The target is an ISAs1 family transposase from Allofrancisella inopinata, possibly a single domain of it.

Target sequence: MSTKATASIFHHFEQVSDPRINRKKRHKLIDIFFMTITAVICGANNWVMIEEFCKSKEEWLNNILDLENGIPSHDTFGRVFAALNTQEFIECFNQWMKDI

Starting nanobody, numbered sequentially along the chain: QVQLVESGGGSVQAGGSLRLSCAASGKNFRLVAVGWFRQAPGKEREGVAALIPMLGLTYYADSVKGRFTVSLDNAKNTVYLQMNSLKPEDTALYYCAAAAQDEDEEPSLELFAYWGQGTQVTVSA

A model of the two together, with the target as the first chain:
């Protein structure tokens, strides 16, 4: 597994504004991005599959992310992505593509 | 294992169009992210276009935006790059790249684990 790929995701996506102002946050936004991107790269194509992937790989993810509150539910993934500033997320993706 | 083979390259005058194709083959796989990259002699490889359908993400380099279109035909396991209004600076070796779900492979953190051999595009003034 490449440490470079892990660092690249963190580097490019840490700039996105967290839409969850004034709420308890059980998971860091960057960790949610890492889990989502990793799951999609590995074949997940909906939020339920993303949760399932992350649960199946929870030990591996904990070695990278230190997930105190386990794996988010598919509803959490979906709500966070529905509330994101889409342009911020797209711009982070665009910068990632330029560095590949 | 997934193999990618590009085709459709060639020579064209500035202002012309080309359509590149990338055929993916293998056993029990699904394409989940696709991209096109290019490399001119003496230059670093650069991303041209990419598509991650699940996240609604489409990327185009600023230099090709509005001229190039990437698409994926899942029924044919084929990635396309439509290149219109070609310029001499588009001259390069074009590579197809992909992420694929393959039941026999370990998970990968590399967005694009599979790469083709490339097809040459030459645009003359």
């Amino acid at each position: 597994m490449s440490t470079k790929a892990t660092a690249s995701i963190f580097h490019h996506f840490e700039q996105v504004s967290d839409p969850r102002i004034n709420r308890k946050k059980r998971h860091k936004l960057i960790d949610i991005f890492f889990m989502t991107i990793t799951a999609v790269i590995c074949g997940a194509n909906n939020w339920v599959m993303i949760e399932e992937f992350c649960k199946s790989k929870e030990e591996w993810l904990n070695n990278i992310l230190d997930l105190e509150n386990g794996i988010p539910s598919h509803d959490t993934f979906g709500r966070v992505f529905a509330a994101l500033n889409t342009q911020e997320f797209i711009e982070c993706f665009n910068q990632w593509m330029k560095d590949i | 294992q997934v193999q990618l083979v590009e085709s459709g390259g060639g020579s064209v005058q500035a202002g012309g169009s080309l359509r590149l194709s990338c055929a993916a083959s293998g056993k029990n796989f699904r394409l989940v992210a696709v991209g096109w990259f290019r490399q001119a002699p003496g230059k670093e490889r650069e991303g041209v276009a990419a598509l991650i359908p699940m996240l609604g993400l489409t990327y185009y380099a600023d230099s090709v935006k509005g001229r190039f279109t990437v698409s994926l035909d899942n029924a044919k396991n084929t990635v396309y790059l439509q290149m219109n209004s070609l310029k001499p600076e588009d001259t390069a070796l074009y590579y197809c790249a992909a992420a694929a779900q393959d039941e026999d492979e370990e998970p990968s953190l590399e967005l694009f684990a599979y790469w083709g051999q490339g097809t040459q595009v030459t645009v003359s003034a």

All structures and effects on binding described here are computational predictions, not measurements.

The first round makes the mutation Y59F in CDR2, where Tyr59 lies against the target's helical residues Phe93, Asn94, Met97 and Lys98. The modelled interface is essentially unchanged, and the starting design remains the running best. Phenylalanine keeps the same partners, suggesting that the hydroxyl contributes little.

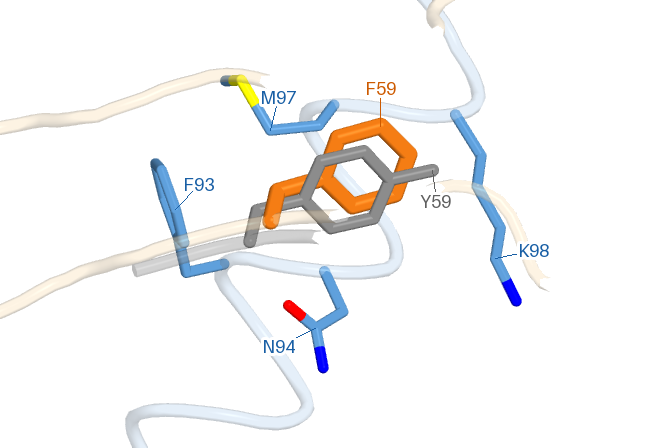
Y59F beside target Phe93, Asn94, Met97 and Lys98, with the old side chain gray, the new one orange and target residues blue. Only one of the repeated predictions is pictured each time, with dashes for its possible hydrogen bonds; some don't hold up in repeat predictions, and the text doesn't count them.

Round two combines I52M and Y59E in CDR2. Ile52 touches the target's Phe93, as does Tyr59 along with its other helical partners. The modelled interface deteriorates sharply, and the pair is discarded. No reliable binding arrangement emerges, so new contacts cannot be described. Placing a charge against a partly nonpolar surface may be costly, but the two mutations cannot be judged separately.

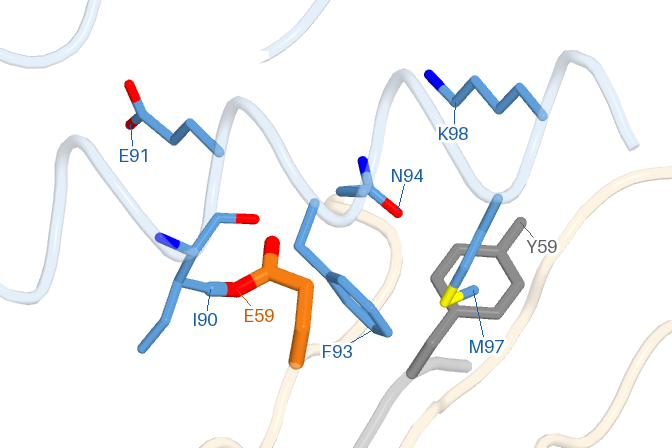
Y59E with target Ile90, Phe93, Asn94, Met97 and Lys98.

Next comes S108P in CDR3, at a serine that only grazes target Met1, Ile41 and Cys42. The modelled interface holds steady, and the serine stays. Proline still just brushes Met1 and Cys42, while binder Leu109 loses target Thr38. This peripheral position seems to tolerate a stiffer backbone without profiting from it.

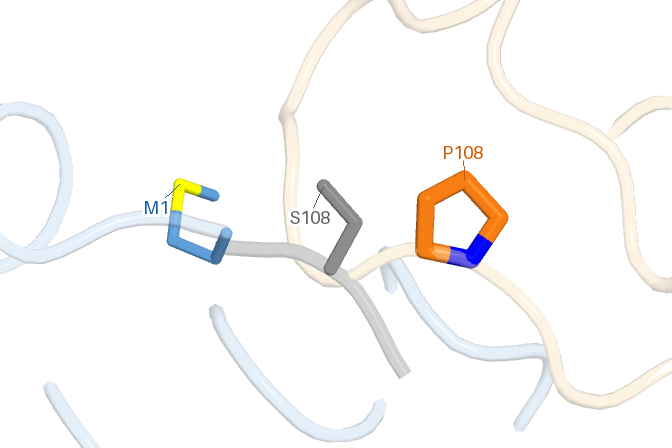
S108P near target Met1.

Round four pairs M54F in CDR2 with P107F in CDR3. Met54 rests against the target's Val40, Asn45, Asn46 and Trp47, and Pro107 against its Lys57. The modelled interface improves, and the double mutant becomes the running best. Phe54 keeps the methionine's partners and also reaches Ile50. Phe107 exchanges Lys57 for Cys42, Phe53 and Trp60, while binder Leu111 loses target Met97. Both rings plausibly bury more hydrophobic surface, though this round cannot divide the credit.

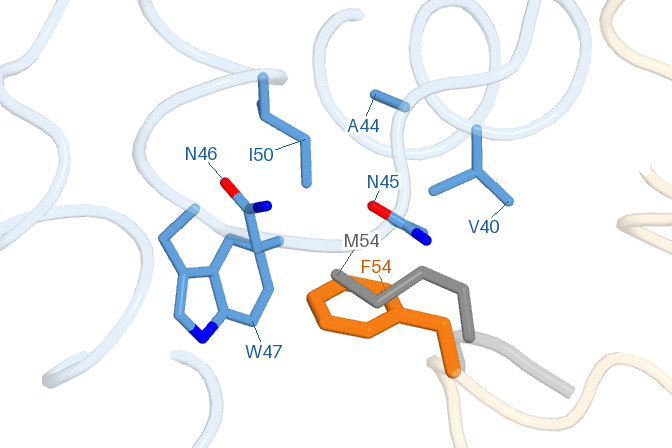
M54F among target Val40, Asn45, Asn46, Trp47 and Ile50.

In CDR1, Arg30 hydrogen-bonds to the backbone of target Gly43 and touches Asn45. With R30Q, the modelled interface deteriorates severely, so arginine is retained. Glutamine bonds to Asn45 instead of Gly43. Some contacts form elsewhere, including a salt bridge from binder Asp62 to target Lys98, but binder Phe37, Ala50 and Phe54 lose target Ile100, Met97 and Val40, respectively. Arginine's long reach to the loop backbone may help hold the whole nanobody in position.

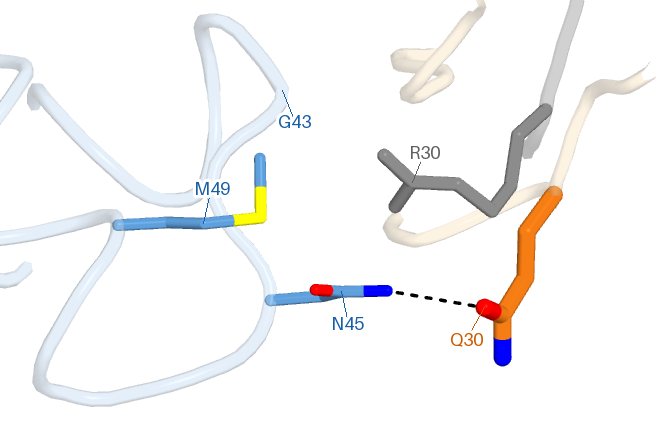
R30Q with target Gly43, Asn45 and Met49.

Round six tests Y59T, removing the ring that spans target Phe93, Asn94, Met97 and Lys98. A large deterioration of the modelled interface follows, and the mutation is dropped. Threonine touches Phe93 and hydrogen-bonds to Asn94 but no longer reaches Met97 or Lys98, and binder Phe54 and Leu55 both lose target Val40. Since phenylalanine is tolerated here, broad coverage of the helix appears to matter more than a hydrogen bond.

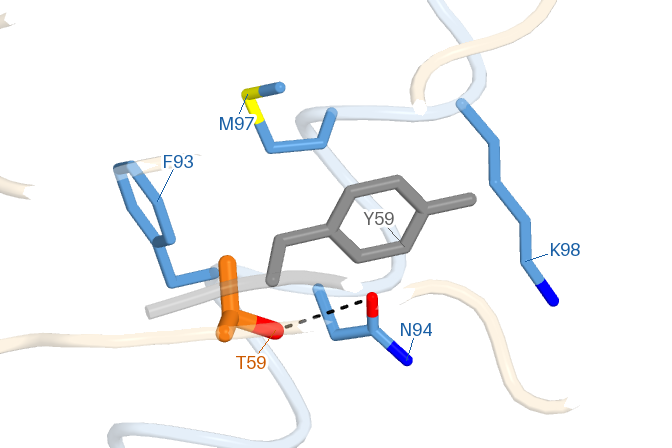
Y59T beside target Phe93, Asn94, Met97 and Lys98.

The mutation L55I swaps a CDR2 leucine, which contacts target Val40, for its isomer. The modelled interface deteriorates drastically, leaving the running best as it was. The prediction yields no dependable placement of the nanobody, so contacts cannot explain the result. Isoleucine branches closer to the backbone, which might not suit this loop.

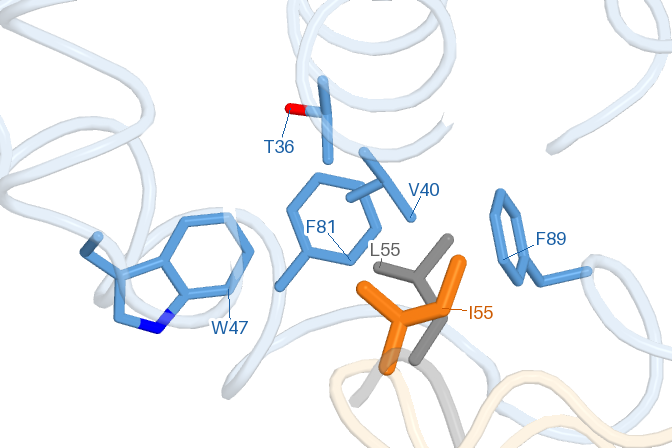
L55I with target Thr36, Val40, Trp47, Phe81 and Phe89.

Round eight introduces L111W in CDR3, where the leucine sits among the target's Ile41, Trp96 and Ile100. Here the modelled interface deteriorates, and leucine is kept. Tryptophan retains Ile41 and Trp96 and trades Ile100 for Val40, while binder Ala50 loses target Met97 and binder Tyr59 loses target Phe93. The bulky indole probably pushes neighbouring parts of the nanobody away from the helix.

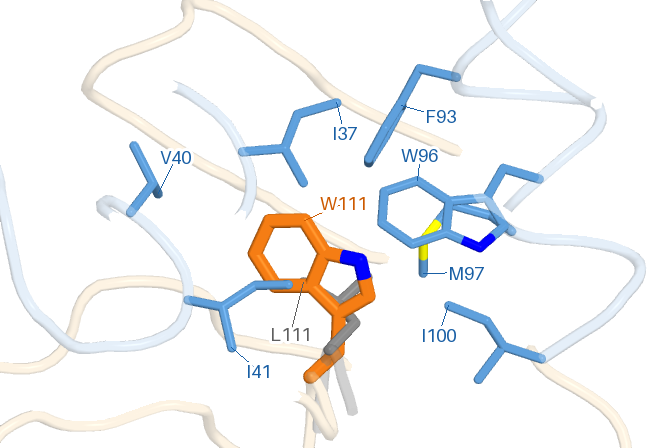
L111W among target Val40, Ile41, Phe93, Trp96, Met97 and Ile100.

The adjacent Phe112, which lies against target Met97 and Ile100, is enlarged by F112W. The modelled interface deteriorates, so this mutation is set aside. Tryptophan makes only glancing contact with those residues, and the binder's framework Phe37 loses Ile100, although binder Asp62 gains a salt bridge to target Lys98. The larger ring apparently cannot settle as closely as phenylalanine does.

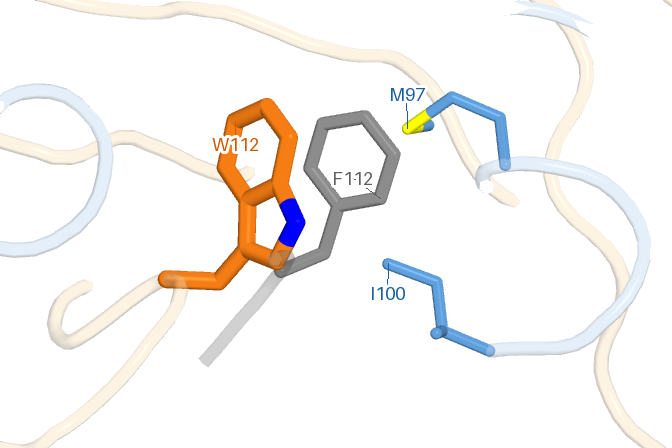
F112W beside target Met97 and Ile100.

Round ten makes V32N in CDR1, replacing a valine that touches target Gly43. This improves the modelled interface, and Asn32 joins Phe54 and Phe107 in the running best. The asparagine hydrogen-bonds to the backbone of target Val40, Gly43 and Ala44, and binder Leu111 regains target Met97. Where a helix gives way to a loop, as here, backbone groups often lack partners. A small amide can satisfy them as valine cannot, which likely explains the gain.

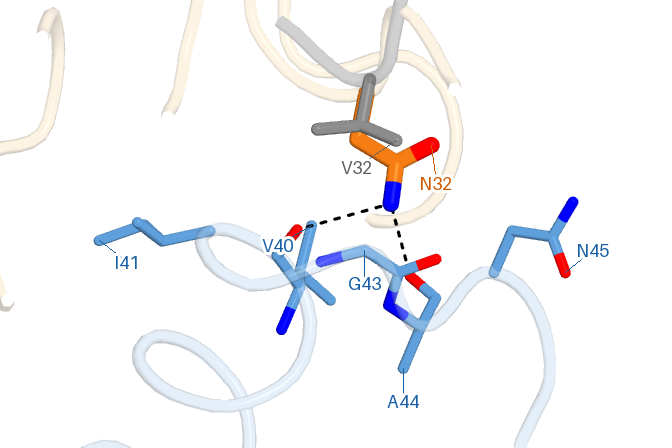
V32N with target Val40, Ile41, Gly43, Ala44 and Asn45.

The mutations L57M and T58V then alter CDR2 together. Leu57 contacts the target's Phe89, Ile90 and Phe93, while Thr58 only skims Phe93 and Asn94. The modelled interface deteriorates, and neither is carried forward. Met57 extends to Phe13 but gives up Ile90, and Val58 remains marginal. Compact leucine may fit this hydrophobic patch better than flexible methionine, although the valine could also be responsible.

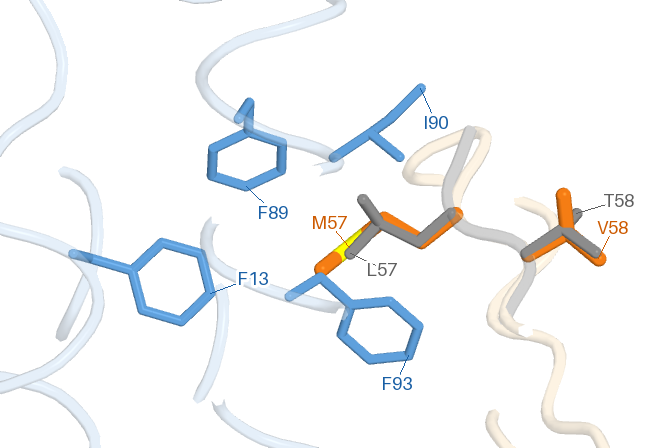
L57M and T58V with target Phe13, Phe89, Ile90 and Phe93.

Round twelve combines F54A and L55M. Phe54 covers target Val40, Asn45, Asn46, Trp47 and Ile50, and Leu55 touches target Val40 and Phe81. The result is a deterioration of the modelled interface, and the running best stands. Alanine keeps only Asn45, while Met55 meets Ile37, Val40 and Phe89. Binder Asn32 also loses its backbone bonds to target Val40 and Gly43, gaining one to Ile41. Lost ring contacts and disturbed hydrogen bonds are plausible causes, but neither mutation is tested alone.

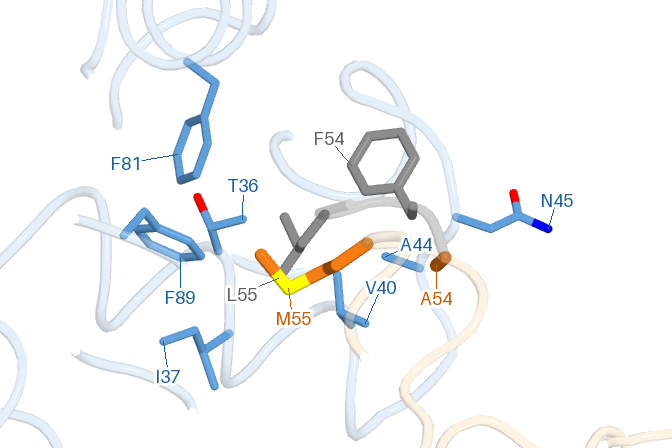
F54A and L55M with target Ile37, Val40, Asn45, Phe81 and Phe89.

Y59F is now applied to the design carrying Asn32, Phe54 and Phe107, in which Tyr59 still lies along target Phe93, Asn94, Met97 and Lys98. The modelled interface neither improves nor deteriorates appreciably, and tyrosine stays. Phenylalanine preserves those contacts, and binder Phe107 picks up target Lys57. The ring again seems sufficient.

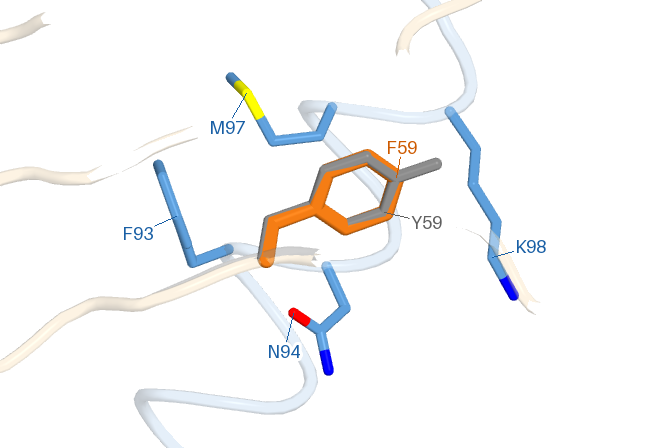
Y59F against target Phe93, Asn94, Met97 and Lys98.

Round fourteen brings E110Y to CDR3, where the glutamate touches the target's Met1. The modelled interface improves, making this the running best. Tyrosine lies along target Ser2, Thr3 and Lys4, and new backbone-to-backbone hydrogen bonds join binder Leu109 to target Ala5 and binder Leu111 to target Thr3. Binder Phe107 and Leu111 give up target Thr38 and Ile100, respectively. The ring may steady the target's N-terminal segment so that it pairs with CDR3 like a short strand.

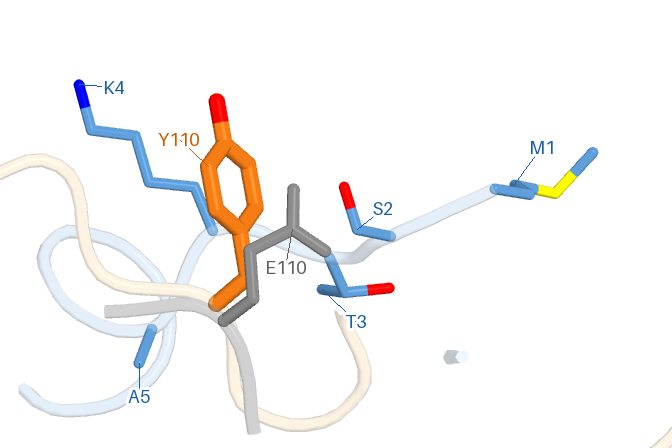
E110Y with target Met1, Ser2, Thr3, Lys4 and Ala5.

With F54I, a branched aliphatic chain replaces the ring that contacts target Val40, Asn45, Asn46, Trp47 and Ile50. The modelled interface deteriorates steeply, and Phe54 is retained. Isoleucine keeps all these partners except Ile50. Farther away, binder Tyr59 loses target Lys98, and binder Leu111 loses both target Met97 and its backbone bond to Thr3. Methionine and alanine also miss Ile50, so that loss alone is an unlikely explanation for so large a drop. Branching near the backbone may unsettle the binding arrangement.

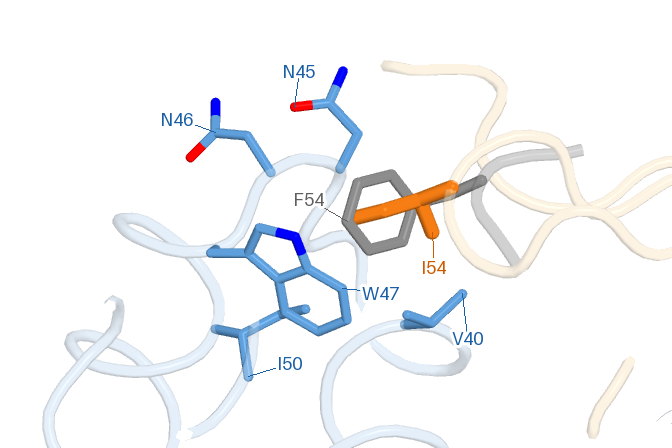
F54I among target Val40, Asn45, Asn46, Trp47 and Ile50.

Round sixteen removes two hydroxyls through Y59F and Y110F. Tyr59 covers target Phe93, Asn94, Met97 and Lys98, and Tyr110 covers target Ser2, Thr3 and Lys4. The modelled interface stays about level, so both tyrosines remain. Each phenylalanine keeps its predecessor's partners, implying that the rings do the work at both sites.

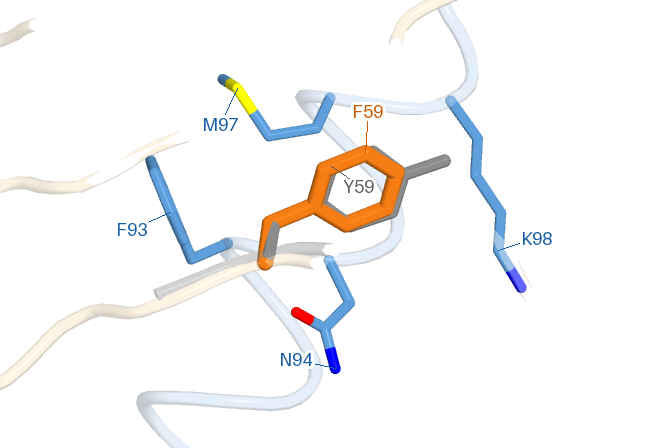
Y59F alongside target Phe93, Asn94, Met97 and Lys98.

The best design overall carries V32N, M54F, P107F and E110Y. Its interface is predicted with confidence and is greatly improved over the starting model.

Final sequence: QVQLVESGGGSVQAGGSLRLSCAASGKNFRLNAVGWFRQAPGKEREGVAALIPFLGLTYYADSVKGRFTVSLDNAKNTVYLQMNSLKPEDTALYYCAAAAQDEDEEFSLYLFAYWGQGTQVTVSA

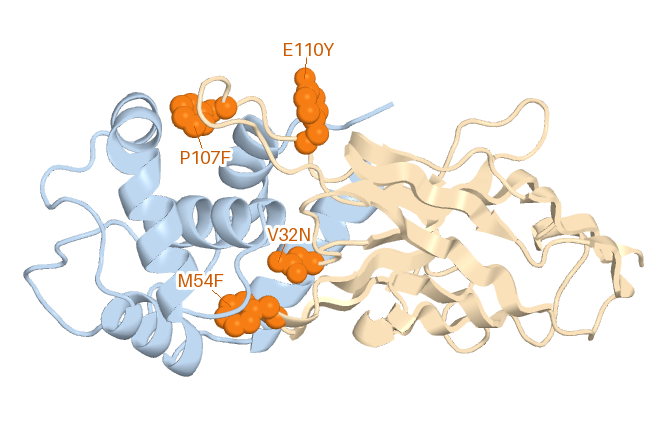
The whole final complex, with the target pale blue, the binder pale orange and side chains that differ from the start as orange spheres.

Against this target, the predictions favor broad hydrophobic coverage anchored by hydrogen bonds to exposed backbone. The target's Val40 to Ala44 stretch is best met by asparagine at binder position 32 and arginine at 30. Tyrosine or phenylalanine suits position 59, along the helix from Phe93 to Lys98, and position 110, along the target's N-terminus, where the backbones of binder Leu109 and Leu111 also pair. Phenylalanines at 54 and 107, introduced together, are favored near target Trp47 and Trp60, respectively. Binder Leu55, Leu57, Leu111 and Phe112 supply further nonpolar contacts and are best retained, though the evidence for Leu57 comes from a paired mutation.

The predictions disfavor isoleucine at binder position 54 or 55, tryptophan at 111 or 112, glutamine at 30 and loss of the ring at 59. At the hydrophobic sites, shape appears to count as much as nonpolar character, and a larger side chain is no help where it displaces its neighbours' contacts.